Side-chain changes in a minibinder against a phage tail assembly protein

The starting design is an 86-residue minibinder that lays two helices against a phage tail assembly protein from Burkholderiaceae. All structures and outcomes here are computed predictions, untested by experiment.

Target: MLDKSFFVSPEVVGKDVQLKDGSTHKLYFRRVSSYDYQRFLNCLRSPSIDDRGMAYHVLVAASLCDADGKAALSLEKAKDLEEGVLERLFAVALELNKRQEDEPGNA

Starting design: NDDEEMTPEEERNAERQSRGIRILVEHYVGRYRESLARGIRDPGVREFLEIIRDWLQDTLRRARHNPELRAALEELLAAVEAALAQ

Co-folded model of the target and the binder:
């Protein structure tokens, strides 16, 4: 049985997200699996302009969760997000899920 | 199809996507430059920047008659190319 360090952390990160209307919402995000991150990258690589737009929805839906780490938004419902809300949530999800190089102390 | 102009719908989608691509460019160019300053070439970040570069180039070829979109994309492409050239 593989050690739990082989898998994505179950850590949930709480963020205060301010929307363009001025409201502030406490939302939660998780690091996504390598599978979901690859889906995000594959959307960006699509030759279809419409398919490329799905990249943002894929990452947000995979990262946004409730305080217990359960998915808070399906991909289908993410497609209904207002554009400015999607952009804000994507920025938070991206920062949490950015690829990391090996750090010197992580050998 | 590299020579076809975008439909109005595709143009609206490309404009919306360019704002998201700006976030990606700013993040990953910064990450790549930080790694290079430490003497580390990050192949994963470089690969991602190459995907973004290809996206920008393809969209620019299709946006020949949209000067506002072209200006935004050219700015981002220049930043990506400068980072990749290091």
């Amino acid at each position: 049985m593989l050690d739990k360090s082989f898998f994505v952390s179950p850590e949930v990160v709480g963020k205060d997200v301010q929307l363009k209307d001025g409201s502030t919402h406490k939302l939660y995000f998780r690091r996504v699996s390598s599978y979901d991150y690859q889906r995000f990258l594959n959307c960006l690589r699509s030759p279809s302009i419409d398919d490329r737009g799905m990249a943002y929805h894929v990452l947000v839906a995979a990262s946004l969760c409730d305080a217990d780490g359960k998915a808070a938004l399906s991909l289908e419902k993410a497609k209904d997000l207002e554009e400015g809300v999607l952009e804000r949530l994507f920025a938070v999800a991206l920062e949490l899920n950015k690829r990391q190089e090996d750090e010197p102390g992580n050998a | 199809n590299d020579d076809e102009e975008m439909t109005p719908e595709e143009e609206r989608n490309a404009e919306r996507q360019s704002r998201g691509i700006r976030i990606l460019v700013e993040h990953y160019v910064g990450r790549y430059r930080e790694s290079l300053a430490r003497g580390i070439r990050d192949p994963g970040v470089r690969e991602f920047l190459e995907i973004i570069r290809d996206w920008l180039q393809d969209t620019l070829r299709r946006a020949r008659h949209n000067p506002e979109l072209r200006a935004a994309l050219e700015e981002l492409l220049a930043a990506v190319e400068a980072a990749l050239a290091q």

The binder's first helix runs from target I49 and D50, past hydrophobic Y56, F90 and L94, to a charged loop. Its second covers target L41, L44, R45 and R52. Below, residues belong to the binder unless marked as the target's. Each variant is made from, and compared with, the best design so far, called the parent sequence.

The first variant combines G20→V and H27→Y in helix 1, where G20 grazes target Y56 and F90 and H27 rests on target L94 and K98. If both are made, the binder is predicted to bind about equally well, and the parent sequence stays. V20 packs against both rings and Y27 hydrogen-bonds to target K98, but I23 leaves target F90, so gains and losses may cancel.

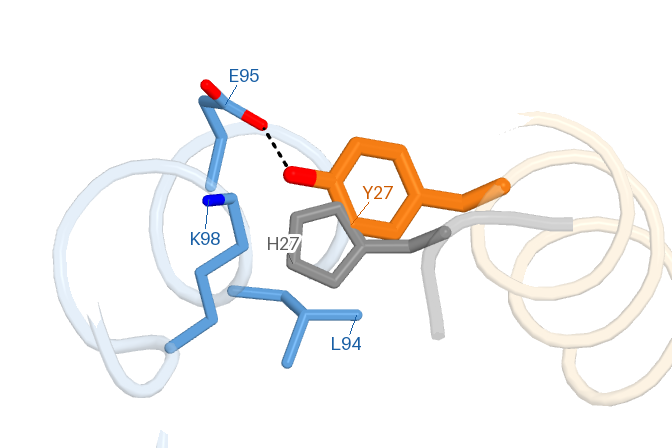
H27→Y, with the old side chain gray, the new one orange, and target L94, E95 and K98 blue. Dashes in these pictures mark polar contacts in a single prediction; the discussion ignores those that don't recur across predictions.

N13→K changes a helix 1 residue that hydrogen-bonds to target D50. With it, the binder is expected to bind far more avidly, and K13 is carried forward. The lysine forms a salt bridge with target D50 and lies against target I49. Its positive tip and long hydrocarbon stem probably suit this pairing of acidic and greasy neighbours.

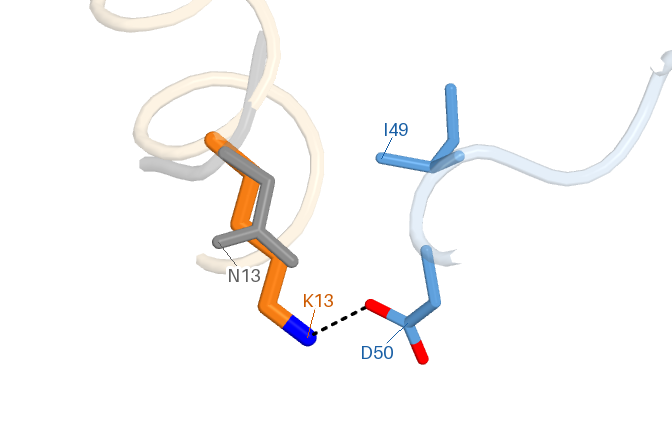
N13→K beside target I49 and D50.

E10→V alters a helix 1 contact with target I49, while D42→E lengthens a loop residue with no steady partner. Should both be made, predicted recognition deteriorates sharply, so neither is kept. V10 still meets target I49, E42 brushes target E101, and Q17 loses packing on target R52 and Y56. Repulsion between the glutamates may contribute.

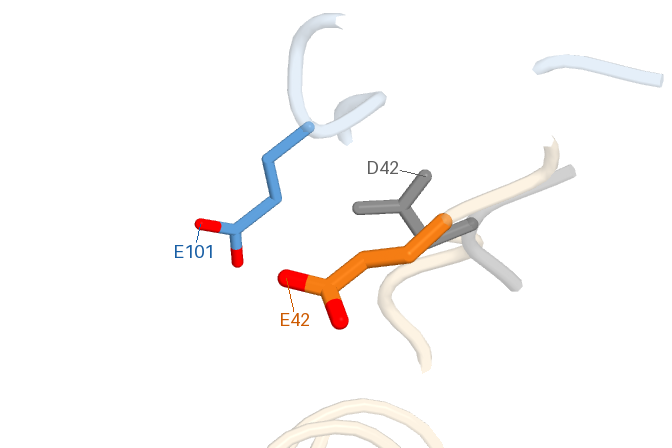
D42→E near target E101, with the old binder laid onto the new pose.

I51→Y replaces a helix 2 residue resting on target L44 and R45. Against the parent sequence, it loses heavily on predicted binding. Y51 also reaches target L41, but the binder shifts, costing R16 and Q17 contacts. The ring seems too bulky to fit without displacing the other helix.

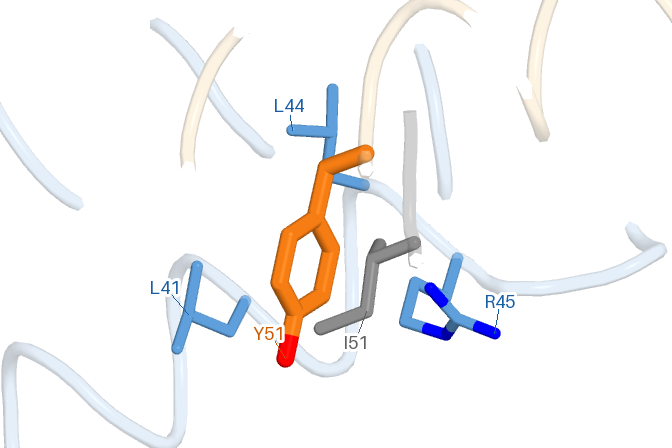
I51→Y with target L41, L44 and R45.

H27→D and E34→D both fall in helix 1. H27 touches target L94 and K98 and hydrogen-bonds to target E95, while E34 has no regular partner. The pair hurts modelled binding badly. D27 gains a salt bridge to target K98, but leaves L94 and brings negative charge near E95, which may outweigh that gain.

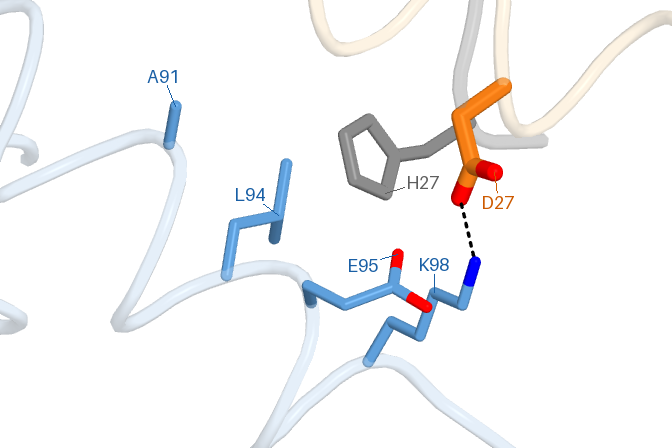
H27→D among target A91, L94, E95 and K98.

D42→H changes the unpartnered loop residue, and T59→W replaces a helix 2 threonine that hydrogen-bonds to target R52. With both in place, the binder is predicted to fall far short of the parent sequence. No reliable bound arrangement emerges, so contacts cannot explain why.

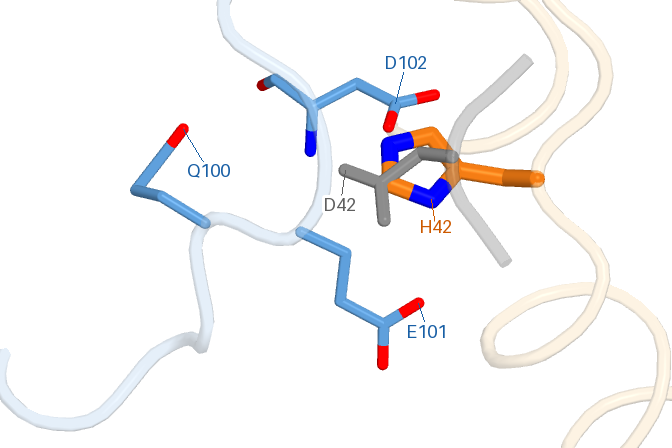
D42→H with target Q100, E101 and D102.

G20→I adds a side chain where glycine skims target Y56 and F90. If it is made, the binder is expected to bind worse. I20 meets target Y56 and E87, while Q17 loses its contacts with target R52 and Y56. This branched shape may interfere with seating nearby.

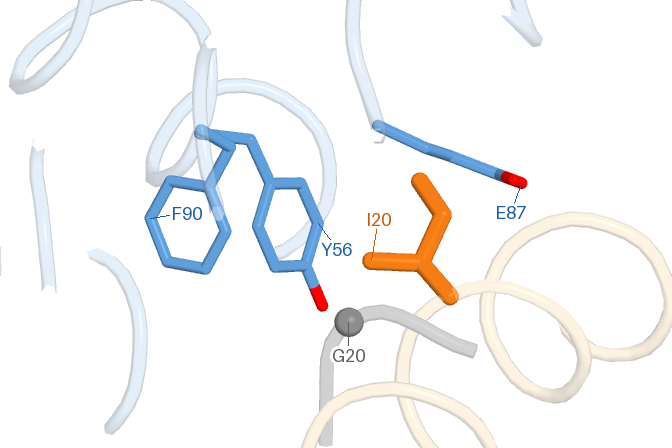
G20→I beside target Y56, E87 and F90.

Q17→A comes with R31→Q, both in helix 1. Q17 hydrogen-bonds to the backbone of target I49 and packs against target R52, G53 and Y56, whereas R31 only brushes the charged loop. With these mutations, the modelled binder binds far less avidly. Q31 gains a hydrogen bond to the backbone of target R99, but A17 retains only target Y56, a plausible source of the loss.

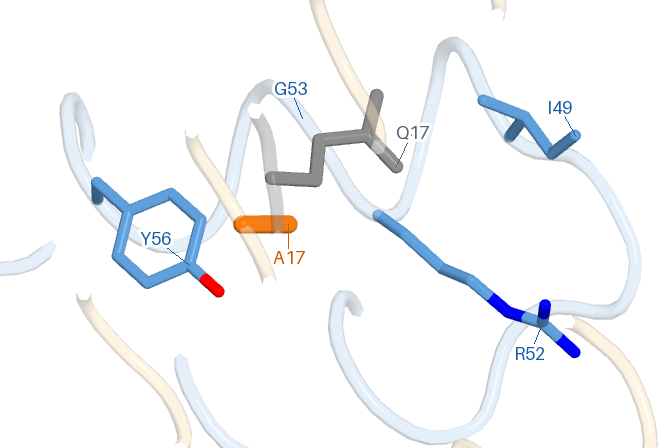
Q17→A with target I49, R52, G53 and Y56.

R19→N replaces a helix 1 arginine salt-bridged to target E83 and E87, and T59→S trims the threonine bonded to target R52. Should both be made, computed recognition deteriorates greatly. The binder cannot be placed with confidence, so blaming lost charge pairing is only a guess.

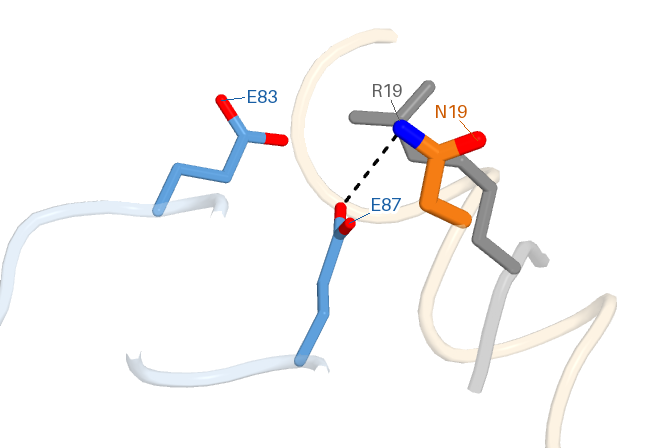
R19→N with target E83 and E87.

R31→Q is next paired with T59→Y, changing the light contact with the target's loop and the hydrogen bond to target R52. Against the parent sequence, this variant wins on predicted binding, and both mutations are kept. Q31 bonds to the backbone of target R99, Y59 lies on target I49 and R52, and S35 gains a hydrogen bond to target E101. Removing positive charge near target K98 could help, as could the ring's broader surface.

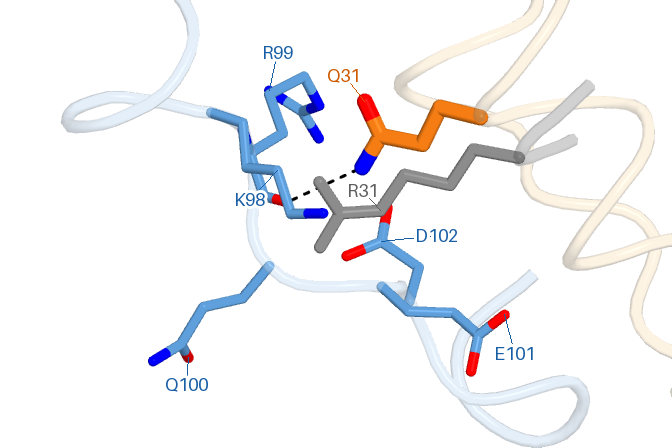
R31→Q along target K98, R99, Q100, E101 and D102.

H27→Y returns with V45→N. H27 packs against target L94 and K98, while V45, in helix 2, grazes target R99. The combination hurts computed binding severely. Y27 adds target E95 and N45 brushes target E101, but the hydrogen bonds from Q31 and S35 disappear, suggesting a poorer fit along the loop.

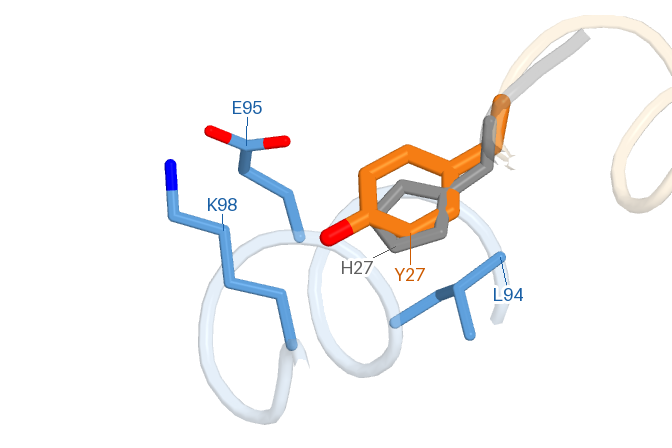
H27→Y beside target L94, E95 and K98.

I21→L alters a helix 1 residue whose backbone bonds to target Y56, and W55→I shrinks a helix 2 contact with target L44 and R52. With both in place, the binder is predicted to outbind the parent sequence, and both carry forward. I55 keeps those partners, L21 only skims target Y56, and L24 gains packing on target L44 and Y56. Less bulk at 55 may let the helices settle, though neither mutation is tested alone.

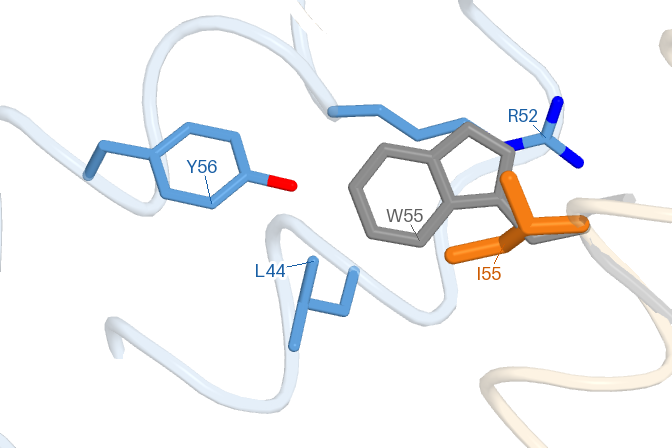
W55→I with target L44, R52 and Y56.

Q17→A now comes alone, replacing the glutamine that bonds to the backbone of target I49 and touches target R52 and G53. If it is made, the binder is expected to bind far worse. A17 makes only a backbone hydrogen bond to target Y56, and K13 slips off target I49. The glutamine probably anchors this end of the helix.

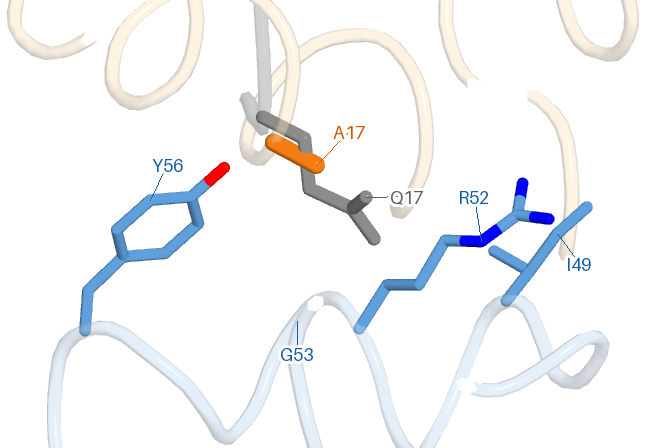
Q17→A among target I49, R52, G53 and Y56.

V45→K and D58→N change helix 2, where V45 grazes target R99 and D58 forms a salt bridge with target R52. With both, the binder is predicted to bind less avidly. K45 packs against target R99, whose bond to Q31 is lost, and neutral N58 gives up the salt bridge. Either loss could be responsible.

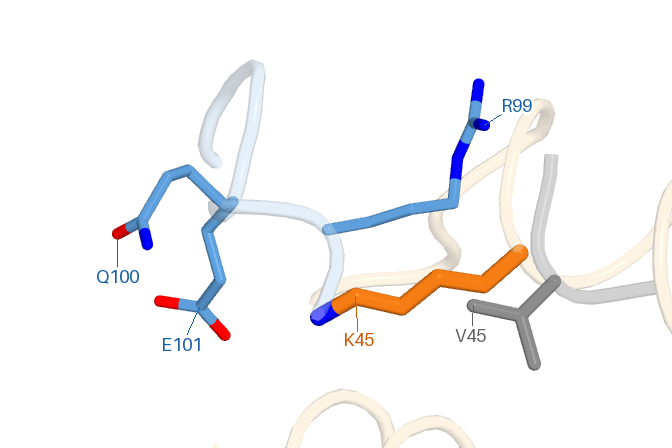
V45→K near target R99, Q100 and E101.

G20→F enlarges the glycine beside target Y56 and F90, while F48→V shrinks a helix 2 residue lying on target F40, L41 and L44. Should both be made, modelled recognition improves, and both are kept. F20 spreads across target Y56, L86, E87 and F90, while V48 retains only target L41. A flat ring may fill this patch better than branched valine or isoleucine, although V48 could share the credit.

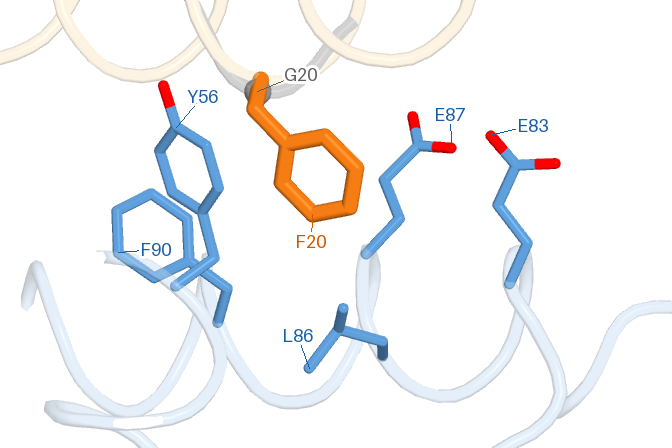
G20→F with target Y56, E83, L86, E87 and F90.

Q17→M replaces the glutamine bonded to the backbone of target I49, and L24→W enlarges a helix 1 contact with target F40, L44, Y56 and F90. Against the parent sequence, the pair loses badly on predicted binding. M17 packs against target R52 and Y56 but cannot donate the hydrogen bond, and W24 adds bulk without new partners. Both may cost something.

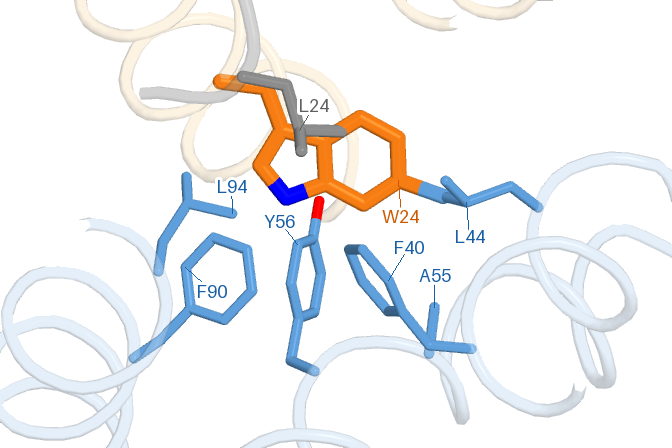
L24→W among target F40, L44, A55, Y56, F90 and L94.

The best design overall carries N13→K, G20→F, I21→L, R31→Q, F48→V, W55→I and T59→Y, and is predicted to bind far better than the start, with a confidently modelled interface.

Final design: NDDEEMTPEEERKAERQSRFLRILVEHYVGQYRESLARGIRDPGVREVLEIIRDILQDYLRRARHNPELRAALEELLAAVEAALAQ

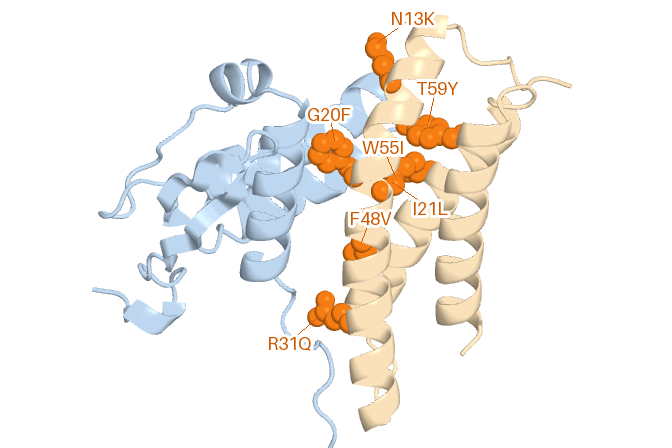
The final complex, with the target pale blue, the binder pale orange, and side chains that differ from the start as orange spheres.

The predictions favor a hydrophobic centre flanked by well-matched polar contacts. The clearest evidence, from single mutations, supports lysine at 13 for target D50 and I49, glutamine at 17 for the backbone of target I49, and isoleucine over tyrosine at 51.

Paired mutations give more tentative support to an aromatic ring at 20 against target Y56 and F90, medium aliphatic side chains at 24 and 55, and tyrosine at 59 over target I49 and R52. Around these, the predictions favor positive R19 facing target E83 and E87, negative D58 facing target R52, and H27 and Q31 by the target's loop.

They argue against removing the amide at 17, putting isoleucine at 20 and, less certainly, placing an acid at 27. A new local contact is not enough, since several variants gain one while losing established contacts and are predicted to bind worse.